Client: The target is a Bacillus phosphopantetheine-binding protein: MRKVSRQGVEYIAPCTPTEQALVTAWESVLGVKRIGLLDNFYDLGGDSIKSIQVSSRLFQAGYKVEMKHLLKYPTIGATQRIC

The starting minibinder is: PEEDFRLALKQFKKDPKAFKEAIDLLTEEFKKGGYKEDGPLSESEYRAVMFVSLLMKEMPNRVEKLAKENPKAREFFKYVSKKAKEIEEAEKNQ

Folding the sequences together gives this model.
Amino acid sequence: MRKVSRQGVEYIAPCTPTEQALVTAWESVLGVKRIGLLDNFYDLGGDSIKSIQVSSRLFQAGYKVEMKHLLKYPTIGATQRIC
Amino acid sequence: PEEDFRLALKQFKKDPKAFKEAIDLLTEEFKKGGYKEDGPLSESEYRAVMFVSLLMKEMPNRVEKLAKENPKAREFFKYVSKKAKEIEEAEKNQ
Repeated sequence: MRKVSRQGVEYIAPCTPTEQALVTAWESVLGVKRIGLLDNFYDLGGDSIKSIQVSSRLFQAGYKVEMKHLLKYPTIGATQRIC
Repeated sequence: PEEDFRLALKQFKKDPKAFKEAIDLLTEEFKKGGYKEDGPLSESEYRAVMFVSLLMKEMPNRVEKLAKENPKAREFFKYVSKKAKEIEEAEKNQ
């Protein structure tokens, strides 16, 4: 069932372990809760340094998400479609 | 915040491609911003300067190689060196 997230963005919950790890990393770096796959990193206060921090947390946790995909795509849903 | 820089450093030591991609992104952002000579850096710009300054200290050979290969990155590294030195001097004088 769909729920509207913040600012009218549709909430789609993370399903896969990689999506869950991305949500956890985004929440930690941005200081925001209940991040869905369609939330825009930069609309939530992200910047290039914060996206690098997300990549590093995923790397430390053992997830293989390419840096260029994290930097290029502003949502978790788009990042995962490339991977 | 500086603990996250150390995590990024660990990643970049093991993944040179990620290092290059991160520097290329930051280079383009700073070029679009016009490489401020005067006035305060934004919080984002300050963190980027401090982070890249750390990379230049910890990974000098990788930084040198990228600077030789990419003139835009070379210009960015020069800017970071200048700004990081200014920040360090200002902090020593407080």

Consultant: Every structure and every effect on binding here is predicted by computation, not measured.

Client: Binder L26 rests against target I49 and I52, and binder E29 hydrogen-bonds to target S48. Does L26H/E29D gain affinity?

Consultant: No, predicted affinity falls sharply, and no reliable bound arrangement emerges. Polar histidine may suit the isoleucines poorly, or aspartate may fall short of the serine. The starting design remains the baseline.

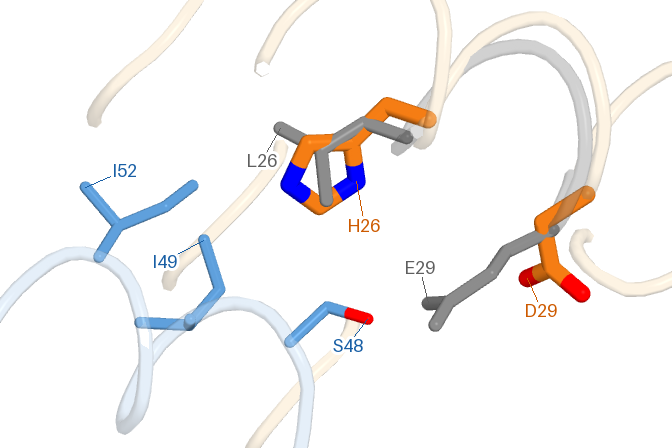
L26H/E29D overlaid on the baseline pose near target S48, I49 and I52, with old side chains gray, new ones orange and target residues blue. Dashes in these pictures mark polar contacts in a single prediction; the description keeps to bonds found in a majority of the models.

Client: Binder L7 touches target Q60, while binder E21 meets target M67 and K68, bonding to the latter's backbone. What happens with L7S/E21Y?

Consultant: Predicted binding goes down. Serine only grazes the target, and tyrosine lies against target K68 and L71 without the backbone bond. Either loss could matter.

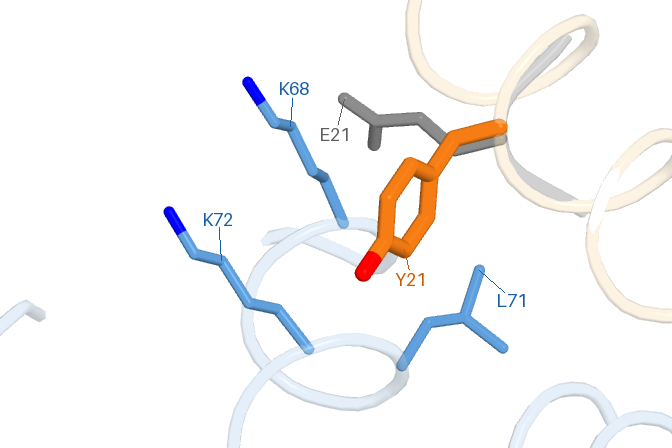
E21Y near target K68, L71 and K72, with the old binder overlaid on the new pose.

Client: Consider L7I/E89K, changing that leucine and a glutamate outside the interface. Does it raise, lower or preserve binding?

Consultant: Preserves it, as modelled. Isoleucine reaches target S56, R57 and Q60, but the broader contact brings no clear benefit, so neither replacement is kept.

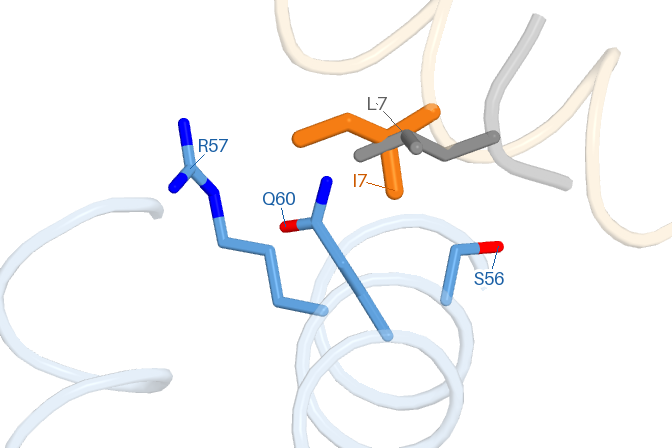
L7I beside target S56, R57 and Q60.

Client: Binder P1 has no lasting contact, and binder A8's backbone bonds to target S56. What would you expect from P1D/A8Y?

Consultant: Expect much weaker binding. Aspartate stays off the target, while tyrosine meets target I52, Q53 and S56, and binder D4 loses target Q53. The ring may crowd a closely fitting spot.

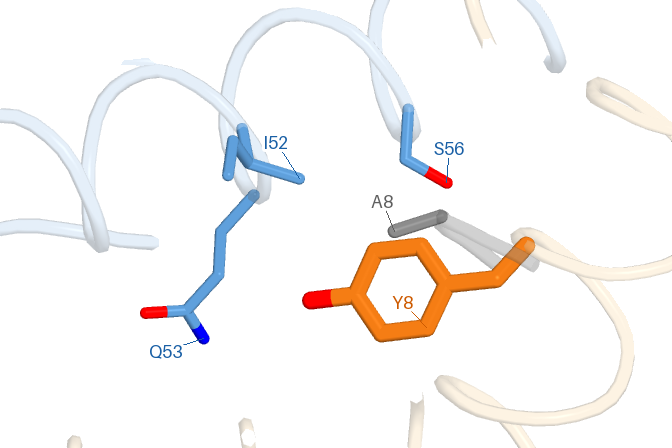
A8Y beside target I52, Q53 and S56.

Client: Back at the pair facing target S48, I49 and I52, does L26Y/E29L improve affinity?

Consultant: No, computed affinity drops steeply, with no dependable placement of the binder. Tyrosine may be too bulky, and leucine's side chain cannot hydrogen-bond, but their effects can't be separated.

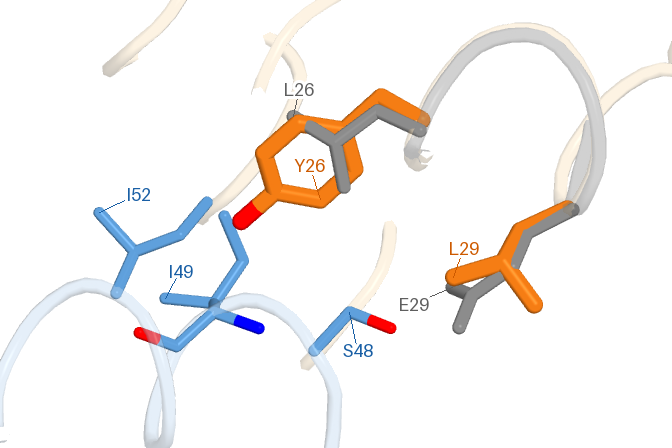
L26Y/E29L overlaid on the baseline pose near target S48, I49 and I52.

Client: Binder A8 and Q11 both bond to target S56, and the glutamine also bonds to target S55 and touches F59. What happens in the A8T/Q11H variant?

Consultant: Predicted binding goes up, making this the baseline. Both new residues hydrogen-bond to target S56, histidine lies against target F59, and binder F12 gains target I52. Together they may fit more snugly around the serine.

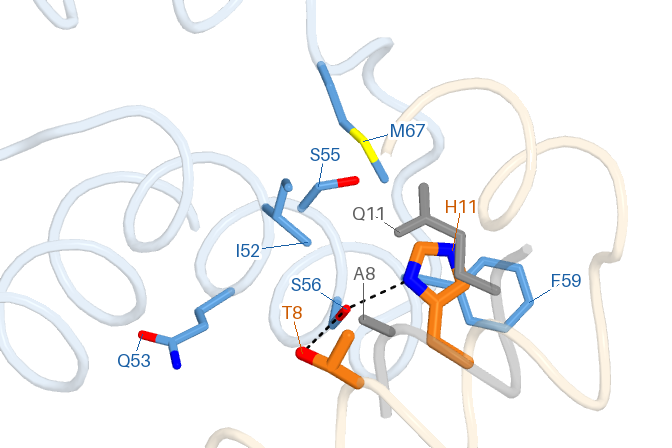
A8T/Q11H among target I52, Q53, S55, S56, F59 and M67.

Client: In this baseline, binder E3 grazes target R57 and binder L7 leans on it. Does E3I/L7N raise, lower or preserve binding?

Consultant: Preserves it in the prediction, and the baseline stands. Both new side chains only brush the target, suggesting that the leucine's contact is dispensable.

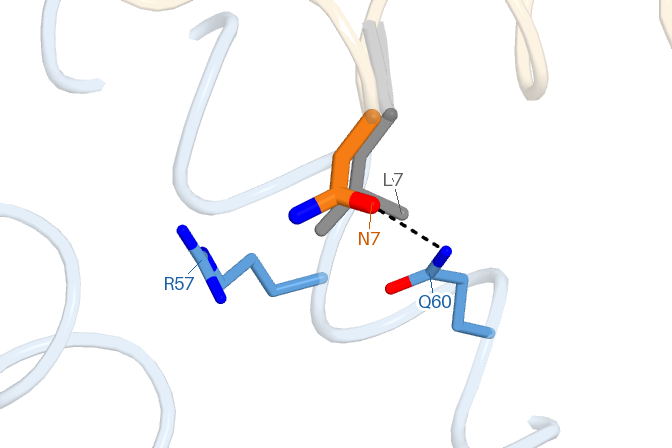
L7N beside target R57 and Q60.

Client: Binder A22 sits against target I52 and M67, and binder A48 against target I49. What would you expect from A22L/A48I?

Consultant: Expect weaker binding. Leucine keeps the same partners, but isoleucine hardly reaches target I49, and binder L26 loses it. The added bulk probably holds the surfaces apart.

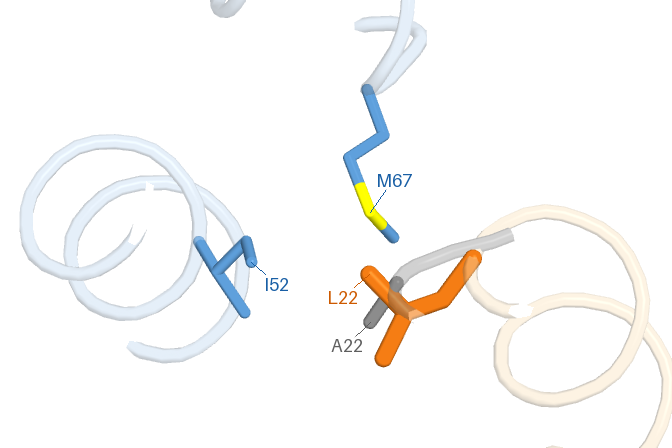
A22L beside target I52 and M67.

Client: Binder A18 only brushes target M67. Does enlarging it along with binder A22, in A18L/A22L, gain affinity?

Consultant: No, modelled affinity declines. Binder L18 reaches target I52 and M67, but binder F12 and L22 lose the methionine. The new contact seems to displace existing ones.

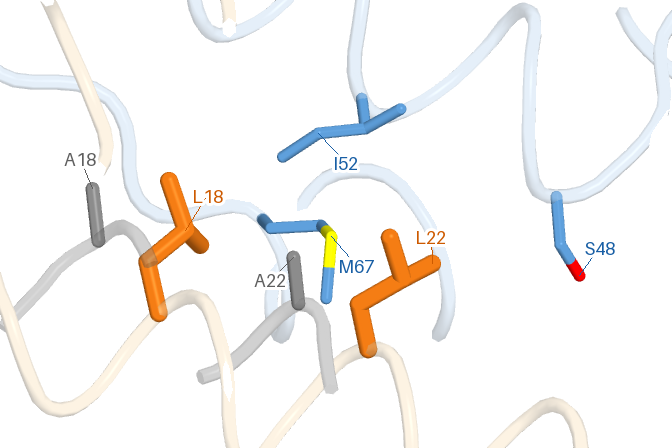
A18L/A22L near target S48, I52 and M67.

Client: Binder H11 engages target S56 and F59. Binder R47 forms a salt bridge with target D47, touches I49 and sits near K50. What happens with H11Y/R47K?

Consultant: Predicted binding stays put, as does the baseline. Tyrosine bonds to target S55 instead of S56 and reaches M67, while lysine loses the salt bridge. Gains and losses may cancel.

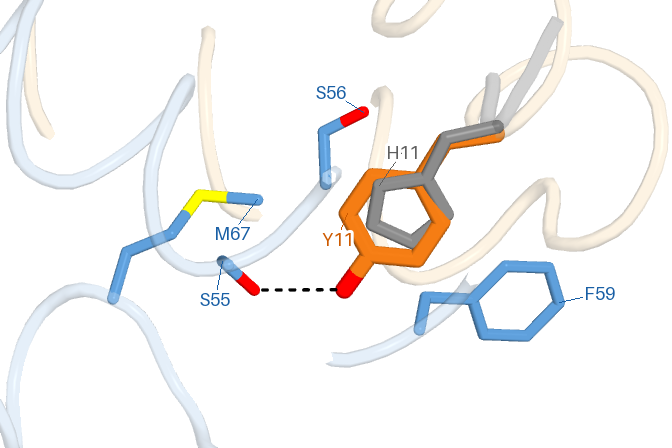
H11Y beside target S55, S56, F59 and M67.

Client: Consider D15P/R47Y, changing that arginine and a loop residue touching target F59. Which way does binding move?

Consultant: Far lower in the prediction, with no trustworthy docking to inspect. Proline may distort the loop, or tyrosine may fit poorly.

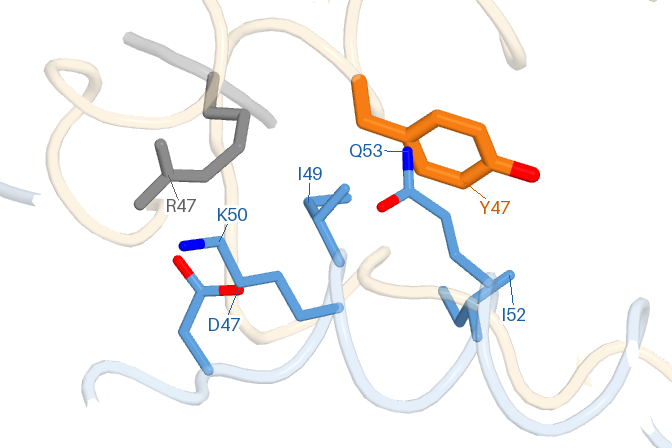
R47Y overlaid on the baseline pose near target D47, I49, K50, I52 and Q53.

Client: Binder T8 bonds to target S56. What would you expect from T8A/R47Y?

Consultant: Expect roughly unchanged binding, so the baseline holds. Alanine skims target I52 and S56, and tyrosine finds no lasting partner. The arginine's salt bridge seems optional, which points to proline as the previous variant's problem.

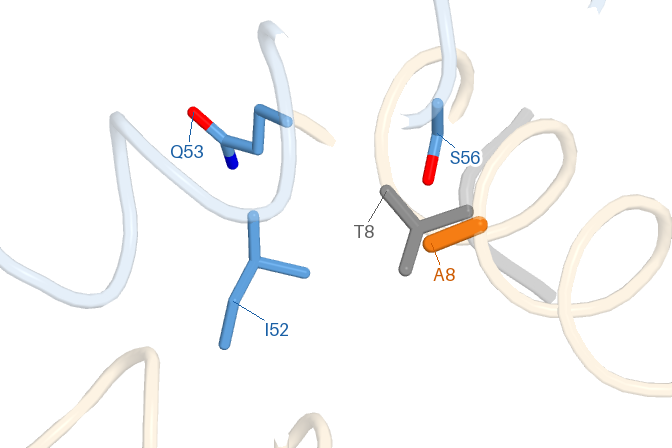
T8A beside target I52, Q53 and S56.

Client: Binder L7 touches target R57, and binder H11 meets target S56 and F59. Is L7K/H11W a gain in affinity?

Consultant: No, it reduces predicted affinity. Lysine gains backbone hydrogen bonds but puts positive charge near target R57. Tryptophan spreads to target M67 without histidine's hydrogen bond, and binder F12 loses target I52 and M67. Repulsion, crowding or both could be responsible.

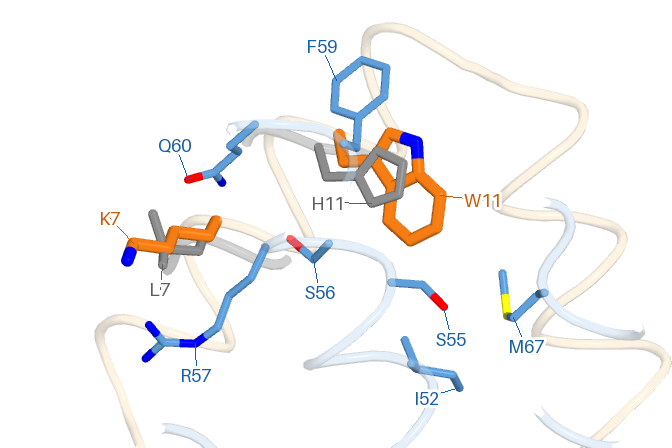
L7K/H11W among target I52, S55, S56, R57, F59, Q60 and M67.

Client: Binder F51 touches target I49 and I52, sharing the latter with binder A22. What happens with A22L/F51Y?

Consultant: Computed binding goes far down. Leucine keeps its partners, but tyrosine loses target I52, and binder L26 loses both isoleucines. Extra bulk and a hydroxyl may disrupt this hydrophobic cluster.

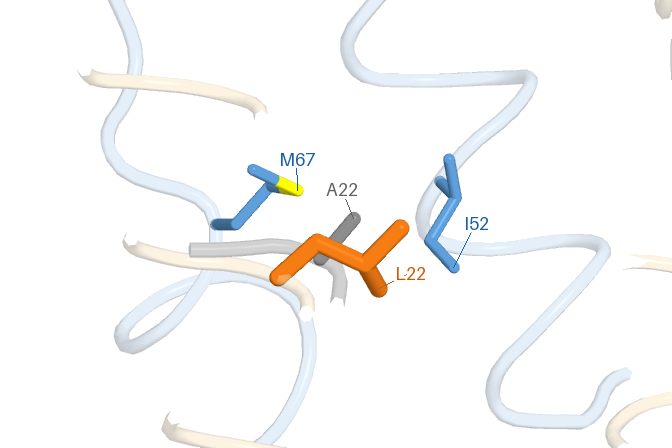
A22L beside target I52 and M67.

Client: Binder D4 touches target Q53 and salt-bridges target R57, which binder L7 also touches. Does D4N/L7V raise, lower or preserve binding?

Consultant: Raises it, as predicted, and this becomes the baseline. Asparagine hydrogen-bonds to target R57 and the S28 backbone while touching V29 and Q53. Valine rests against target S56, R57 and Q60. Isoleucine made those same contacts without benefit, so asparagine may matter more, though no variant isolates it.

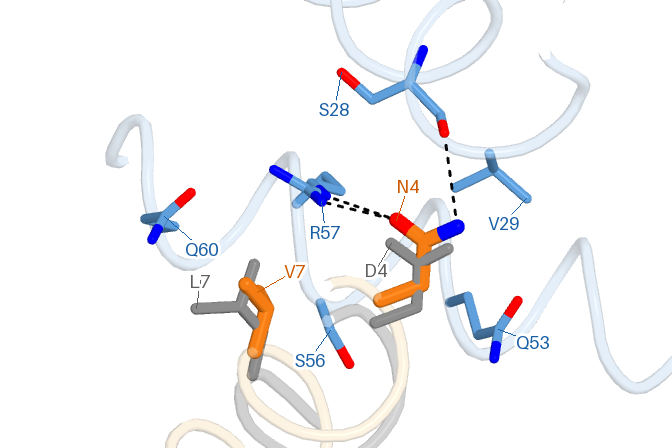
D4N/L7V among target S28, V29, Q53, S56, R57 and Q60.

Client: Binder F12 covers target I52 and M67, and binder E21 now bonds to that methionine's backbone. What would you expect from F12V/E21D?

Consultant: Expect weaker binding. Valine loses touch with the target, and aspartate only skims target M67. Both are probably too short.

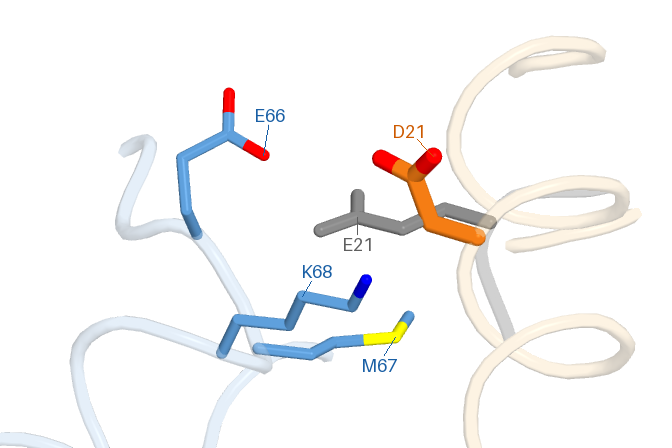
E21D near target E66, M67 and K68.

Client: Binder S53 and R74 make no consistent contact with the target. Does S53Y/R74K gain affinity?

Consultant: No, predicted affinity is about the same, presumably because the replacements also stay clear of the target. Neither is kept.

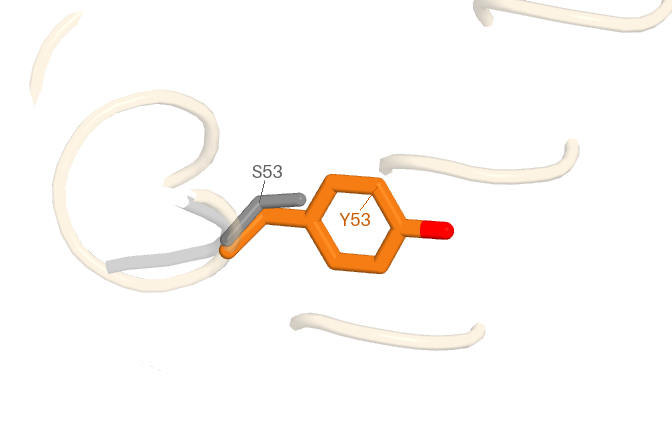
S53Y, with no target residue close enough to draw.

Client: Binder D15 touches target F59 and salt-bridges target K64, while binder F76 is off the interface. What happens with D15S/F76V?

Consultant: Modelled binding stays put. Neither new residue holds onto the target, so this salt bridge also looks dispensable. Binder L26, R47 and A48 lose target I49, and the contacts don't explain why that is tolerated.

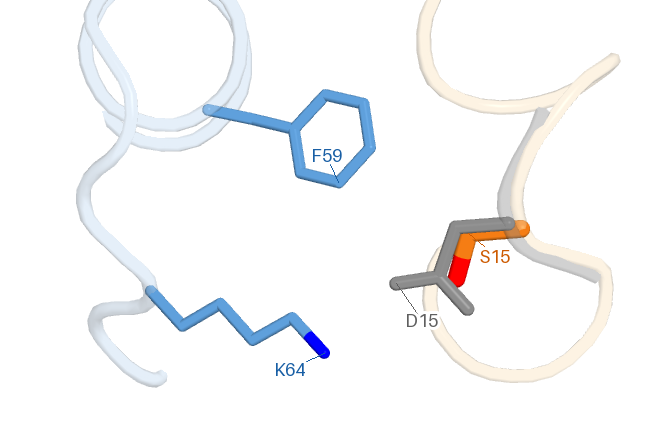
D15S near target F59 and K64.

Client: Which design comes out best?

Consultant: The one carrying D4N/L7V/A8T/Q11H, predicted to bind far better than the start, with a confidently modelled interface: PEENFRVTLKHFKKDPKAFKEAIDLLTEEFKKGGYKEDGPLSESEYRAVMFVSLLMKEMPNRVEKLAKENPKAREFFKYVSKKAKEIEEAEKNQ

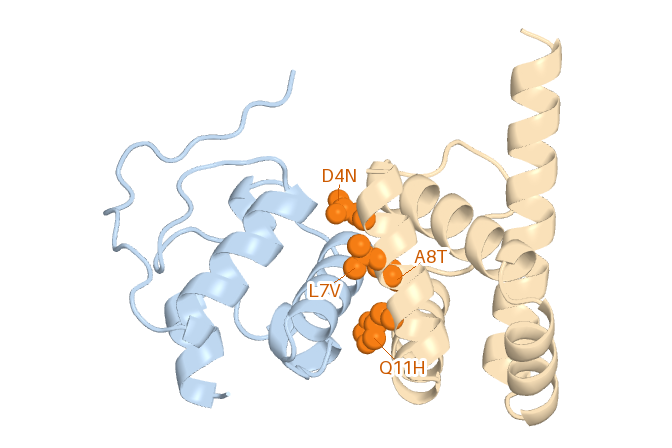
The final complex, with the target pale blue, the binder pale orange and side chains that differ from the start as orange spheres.

Client: What does this target want from a binder?

Consultant: The predictions favor hydrophobic cover over target I49, I52, M67 and L71, supplied by binder F12, A22, L25, L26 and F51. Alongside, the long glutamates at binder 21 and 29 hydrogen-bond to the target's M67 backbone and S48.

On the binder's first helix, they favor asparagine at 4 reaching target S28 and R57, compact valine at 7, a small residue at 8, and a hydrogen-bonding ring at 11 against target S56 and F59. The salt bridges from binder 15 and 47 appear optional.

They disfavor variants with bulk at binder 8, 18, 22 or 48, shorter side chains at 12 and 21, polar rings at 26 or 51, proline at 15, or lysine at 7 with tryptophan at 11. All of these came in paired replacements, so blame on any one position remains an inference.